Mutations in a nanobody designed against 5-carboxymethyl-2-hydroxymuconate isomerase from Rhodobacterales

Target: MPHADLKYSPDLSFDPQAMFTAIEQTILAHDSGSGDCKCRSYPAEASNHTHLLIEISMLTKPHRDEAFTRTLRDAIAAAVKHHLTQSCYISLAITYSDAMYLTDRHDVG

Starting nanobody, numbered sequentially along the chain: QVQLQESGGGLVQAGGSLRLSCAASGSVSSNRIITWYRQAPGKQREWVATMFTDGMIIYASSVEGRFTLSRDNAKNTVYLQMNSLKPEDTAVYYCNLFQKRQGYWGQGTQVTVSS

The two are predicted to dock like this:
Amino acid sequence: MPHADLKYSPDLSFDPQAMFTAIEQTILAHDSGSGDCKCRSYPAEASNHTHLLIEISMLTKPHRDEAFTRTLRDAIAAAVKHHLTQSCYISLAITYSDAMYLTDRHDVG
Amino acid sequence: QVQLQESGGGLVQAGGSLRLSCAASGSVSSNRIITWYRQAPGKQREWVATMFTDGMIIYASSVEGRFTLSRDNAKNTVYLQMNSLKPEDTAVYYCNLFQKRQGYWGQGTQVTVSS
């Protein structure tokens, strides 16, 4: 289950739901076996510079090698830039979780 | 099942243009994501462009401004118009279609740009 955390300076404004959809669809297009991406946005209470930091965590899998990661990183960055109307710094990190990572669904019936 | 066939590749001089097609047949959904990749001999596969389900299009920085993605829904075909071609655009170009949580690949079409 991928996760995406979008941490940004308070002077940035963007449509977060459109951004989340673009990130999730980009991951699925490049890795059709991926689960849905859970996305969150975090406006900083205080910050310097105008910036967006995107941290994506994914489960480690054999096909998620350097070539895959470089391709996905570039595609997500391009998708994110489409939703930004202000000049800003962009940082994007993809990290991989190990087998101790739990994903589960809690249903309240 | 969905089947994809790329076409339109060939040999072209630098500065020239080509139009690639990705024709889809079978149970094609209107809610599909189309992605073009390319791979040069001895190199890793490189992302080129993606068209999302809502029609939004993103391009890799190496091709933005030169390549244009479009679609003809009546023919279930996506086109990659490649202008101002450079020798570094030489590669086999692949289309990928993602729908209903499944991905499909074409066989690829060769593009060769000579100086």

The structures and outcomes described here all came from computed predictions, and no affinity was measured.

The first mutant changed I to P at position 57 in CDR2, where the backbone hydrogen-bonded to target H82. Introducing proline brought essentially no shift in predicted binding, so the starting design remained the parent sequence. The backbone bond survived, suggesting that it did not depend on the side chain. Elsewhere, binder F52 reached target A79, while binder Y37 lost its hydrogen bond to target H30.

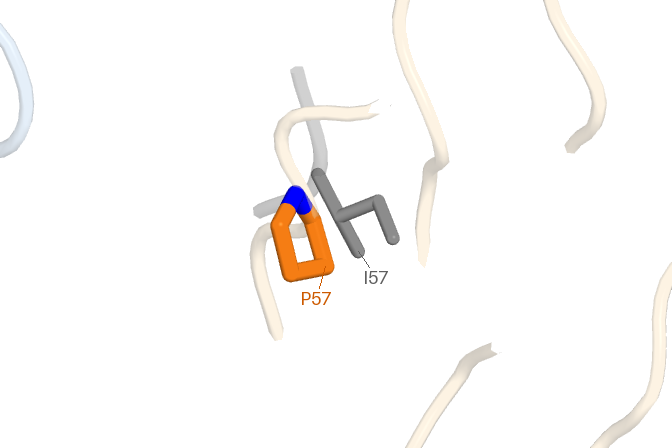
I to P at position 57, with the old side chain gray and the new one orange; target residues, blue in the close-ups, are too distant to appear here. Throughout, dashed lines are the polar contacts of just the one model drawn; the text follows the consensus of the predictions, so the two can differ.

Next came N to F at position 96, a CDR3 residue that only grazed target A29. What this mutation produced was much weaker predicted binding. The nanobody could no longer be placed reliably on the target, perhaps because an aromatic ring needed more room than this site offered.

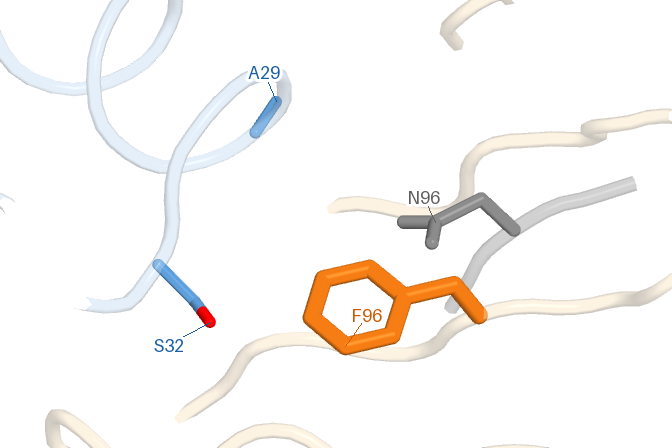
N to F at position 96, with target A29 and S32.

G to E at position 103 altered a CDR3 residue in faint contact with target S32. With glutamate installed, the nanobody was predicted to be a roughly equivalent binder, and the parent sequence stayed. E103 packed against that serine and hydrogen-bonded to it, but binder Y37 traded its contacts with target H30 for a bond to the backbone of target A29. Gains and losses may have cancelled.

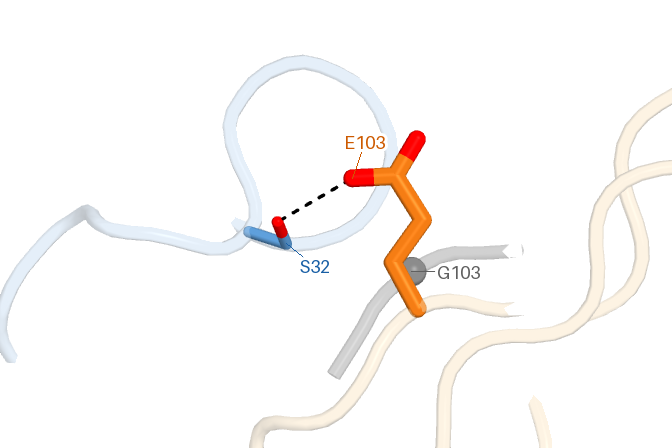
G to E at position 103, with target S32.

One mutant combined T to N at position 53 with G to N at position 103. T53, in CDR2, had hydrogen-bonded to target Q25, and G103 had brushed target S32. Given both mutations, the model expected diminished binding, and neither was kept. No dependable pose emerged, so the decline could not be traced to either asparagine.

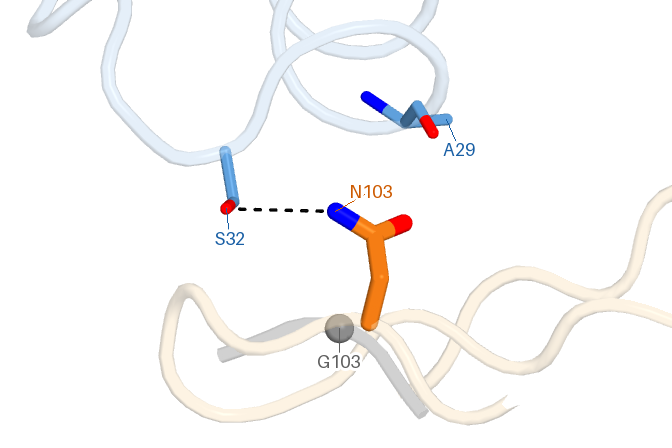
G to N at position 103, with target A29 and S32.

Another pair was T to I at position 53 and I to M at position 57, replacing the residues hydrogen-bonded to target Q25 and H82, respectively. My read of the prediction was a gain in affinity, and this mutant became the parent sequence. I53 packed against target Q25, while M57 hardly met target H82. Nonpolar contact along the glutamine side chain may have helped, but neither mutation was tested alone.

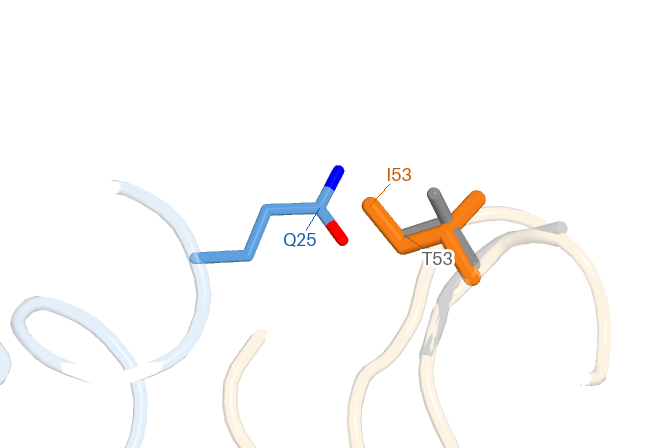
T to I at position 53, with target Q25.

I to V at position 58 shortened a CDR2 side chain that rested on target A78, A79 and H82. This went down as a predicted improvement on the parent sequence and was carried forward. Valine kept the alanine contacts and let go of the histidine. Binder F52 reached target A79, and binder I53 gained a backbone hydrogen bond to target Q25, so the smaller residue probably let CDR2 settle closer to the helices.

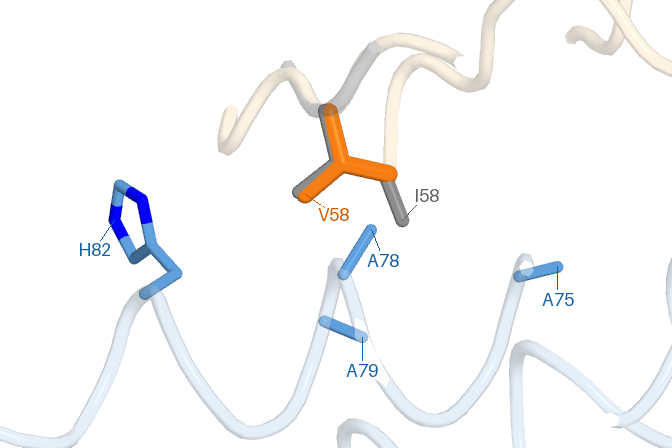
I to V at position 58, with target A75, A78, A79 and H82.

V to L at position 58 then lengthened the side chain lying against target A78 and A79. Introducing leucine gave a decline in predicted binding, so valine stayed. L58 touched target A79 and H82, and the neighboring contacts that had arrived with valine disappeared. Both larger residues reached the histidine and fared worse than valine, which suggested that extra bulk held the loop away.

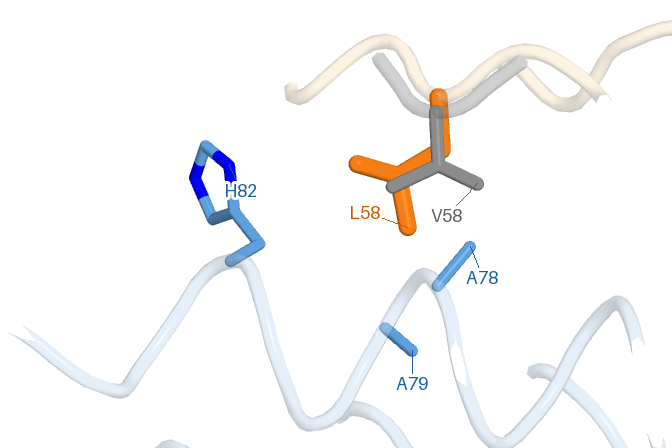
V to L at position 58, with target A78, A79 and H82.

In CDR1, I to T at position 33 replaced a side chain nestled against target Q25 and A29. What the mutation produced in the model was far weaker binding, with no trustworthy arrangement of the complex. Threonine is branched like isoleucine but shorter and more polar, and it probably covered this patch of helix poorly.

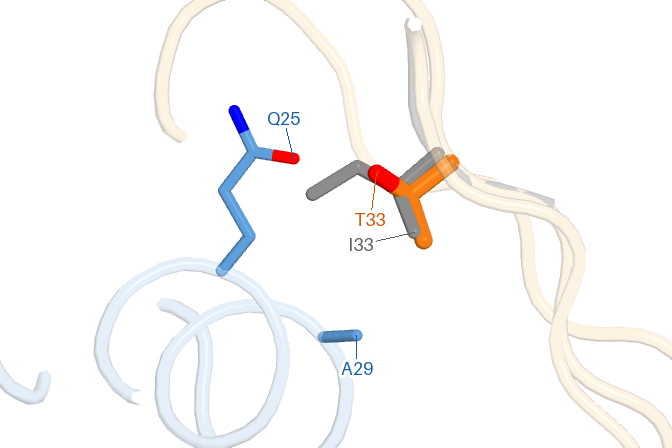
I to T at position 33, with target Q25 and A29.

I to Q at position 33 put a longer, polar side chain in place of the same contact with target Q25 and A29. With glutamine installed, the nanobody was predicted to be a far inferior binder. Its placement was again uncertain. Length alone apparently could not substitute for isoleucine, and an amide would be a poor partner for an alanine methyl group.

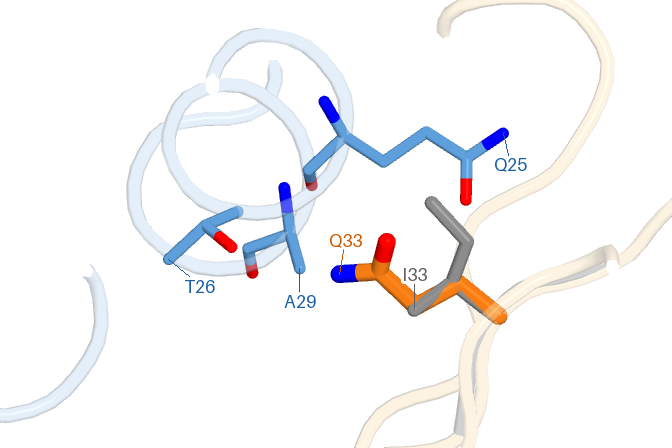
I to Q at position 33, laid onto the parent sequence's pose, with target Q25, T26 and A29.

F to T at position 52 removed a CDR2 ring that lay across target A22, Q25, T26 and A79. Given threonine, the model expected greatly diminished binding. It found no convincing pose, plausibly because so small a residue could not span the helical surface that the ring had covered.

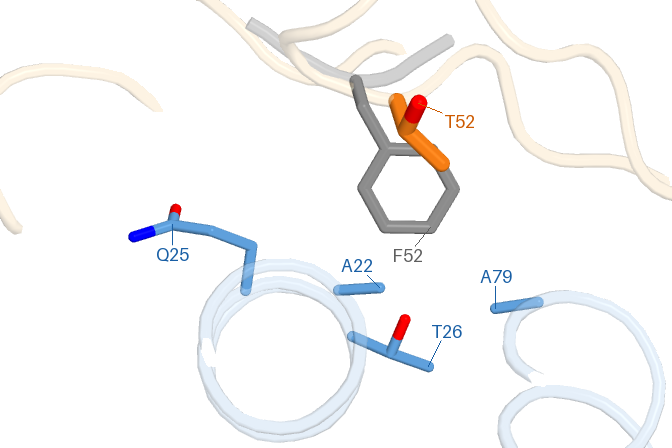
F to T at position 52, with target A22, Q25, T26 and A79.

F to L at position 52 exchanged that same ring for an aliphatic side chain. My read of this prediction was a loss in affinity, though a milder one than with threonine, and F52 was retained. Leucine still met target A22 and Q25 but missed T26 and A79. The position seemed to need the ring's breadth as well as its hydrophobicity.

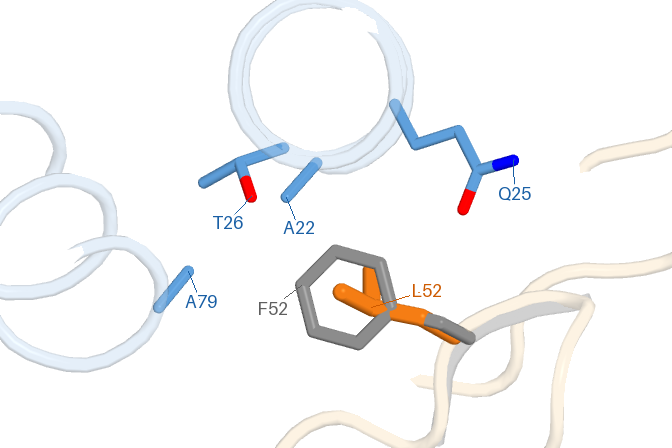
F to L at position 52, with target A22, Q25, T26 and A79.

A CDR3 mutant paired N to Y at position 96 with F to W at position 98. N96 had skimmed target A29, and F98 had leaned on target L28 and S32. The pair registered as a large predicted regression from the parent sequence. Y96 packed against target A29 and W98 kept the phenylalanine's partners, so the contacts did not explain the drop. Crowding would fit the earlier result with F96, but neither mutation was isolated.

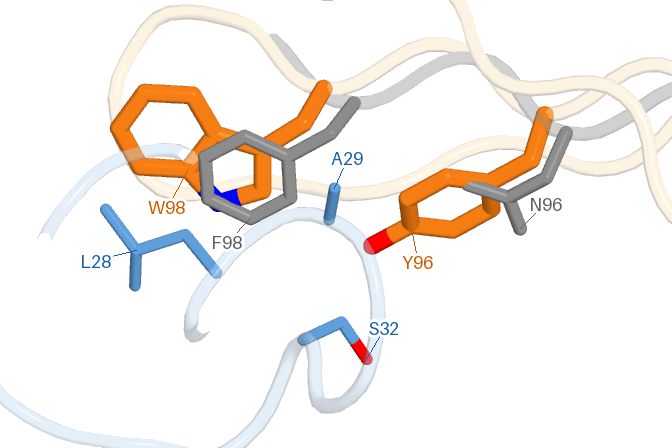
N to Y at position 96 and F to W at position 98, with target L28, A29 and S32.

I to L at position 33 was tried together with R to W at position 101. I33 had touched target Q25 and A29, while R101 in CDR3 had formed a salt bridge with target D36 and a hydrogen bond to the backbone of target S34. Introducing the pair brought a steep decline in predicted binding. The docking was unreliable, and altered branching at 33, the loss of arginine or the bulk of tryptophan could each have contributed.

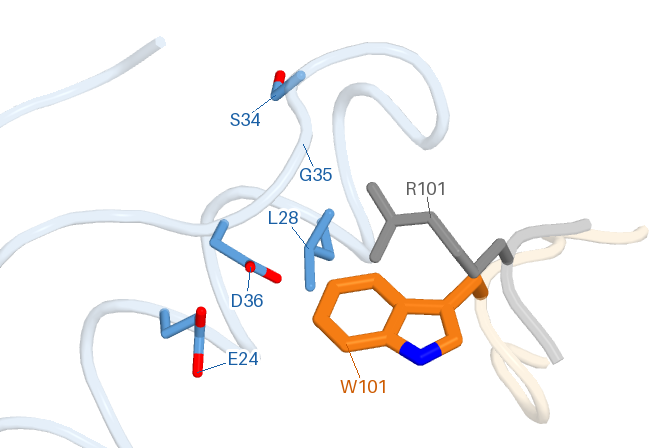
R to W at position 101, with target E24, L28, S34, G35 and D36.

F to V at position 98 took away the ring that sat against target L28 and S32. What this produced was tighter predicted binding, and the mutant became the parent sequence. V98 contacted target A29 and S32, and binder G103 gained a backbone hydrogen bond to target S32. A compact residue probably let CDR3 approach the target loop, outweighing the lost contacts of binder Q44 with target A67 and binder F52 with target A79.

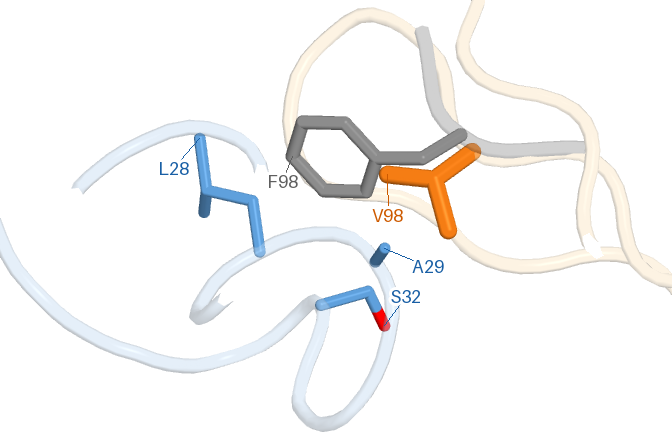
F to V at position 98, with target L28, A29 and S32.

I to R at position 33 placed a charge where isoleucine met target Q25 and A29. With arginine installed, the nanobody was predicted to be a much poorer binder. R33 hydrogen-bonded to target Q25 and lay against target L28 and A29, but binder I53 lost its hold on Q25 and binder F52 left target A22. The long side chain seemed to make its contacts at the expense of CDR2.

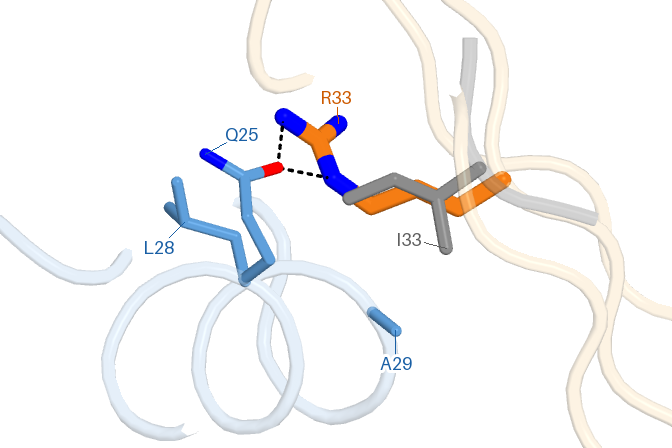
I to R at position 33, with target Q25, L28 and A29.

R to Y at position 101 replaced an arginine that, in this parent sequence, formed salt bridges with target E24 and D36, touched target L28 and bonded to the backbone of target S34. Given tyrosine, the model expected about the same binding, and arginine stayed. Y101 packed against target L28 and G35 and hydrogen-bonded to D36, which apparently made up for the missing charge.

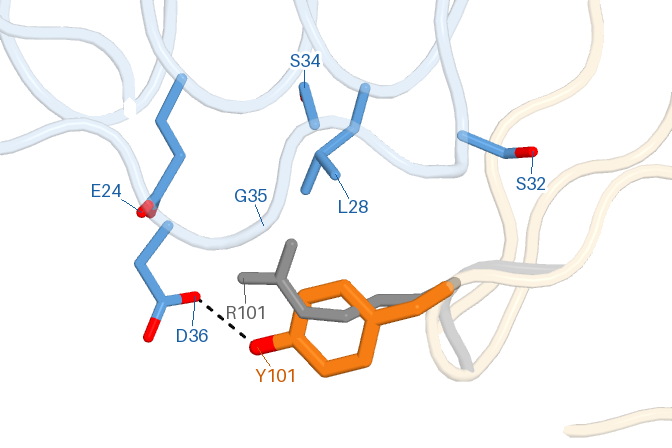
R to Y at position 101, with target E24, L28, S32, S34, G35 and D36.

I to V at position 33 trimmed a single carbon from the side chain touching target Q25 and A29. My read of the prediction was a loss in affinity, so isoleucine was kept. Valine held on to A29 but no longer reached Q25. It did less harm than the polar replacements, suggesting that both nonpolar character and reach mattered.

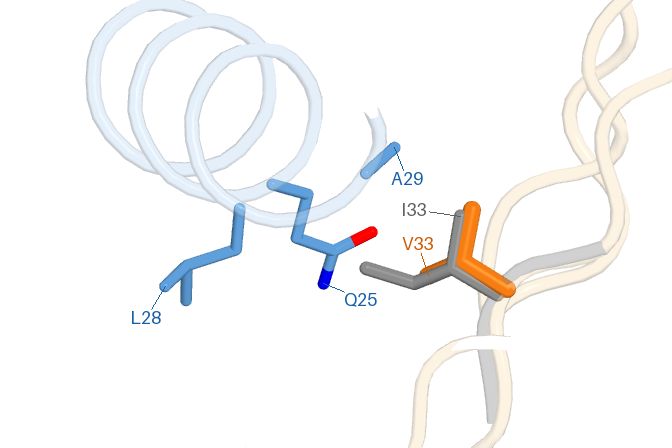
I to V at position 33, with target Q25, L28 and A29.

The best design carried T to I at position 53, I to M at position 57, I to V at position 58 and F to V at position 98. It was predicted to bind far better than the starting nanobody, with a confidently modelled interface.

Final sequence: QVQLQESGGGLVQAGGSLRLSCAASGSVSSNRIITWYRQAPGKQREWVATMFIDGMMVYASSVEGRFTLSRDNAKNTVYLQMNSLKPEDTAVYYCNLVQKRQGYWGQGTQVTVSS

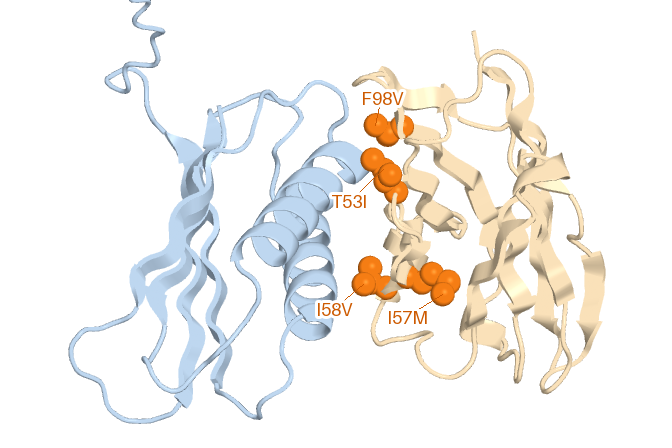
The final complex, with the target pale blue, the nanobody pale orange and the side chains that differ from the start as orange spheres.

Overall, the predictions favored closely fitted nonpolar side chains against this target's alanine-rich helices. Binder I33, on target Q25 and A29, and binder F52, on target A22, Q25 and T26, tolerated none of the replacements tried. Valine was favored at binder position 58, against target A78 and A79, and at 98, against target A29 and S32. I53 and M57 were supported only as a pair. Binder Y37 and W47 on target H30, and M56 on target H82 and H83, also carried the interface but were never varied.

Along the target's S32 to D36 loop the predictions allowed more choice, accepting arginine or tyrosine at binder position 101, both able to engage target D36, and glycine or glutamate at 103 in the starting design. They argued against polar, charged or shorter residues at 33, smaller residues at 52, aromatic rings at 96, and side chains bulkier than valine at 58 and 98.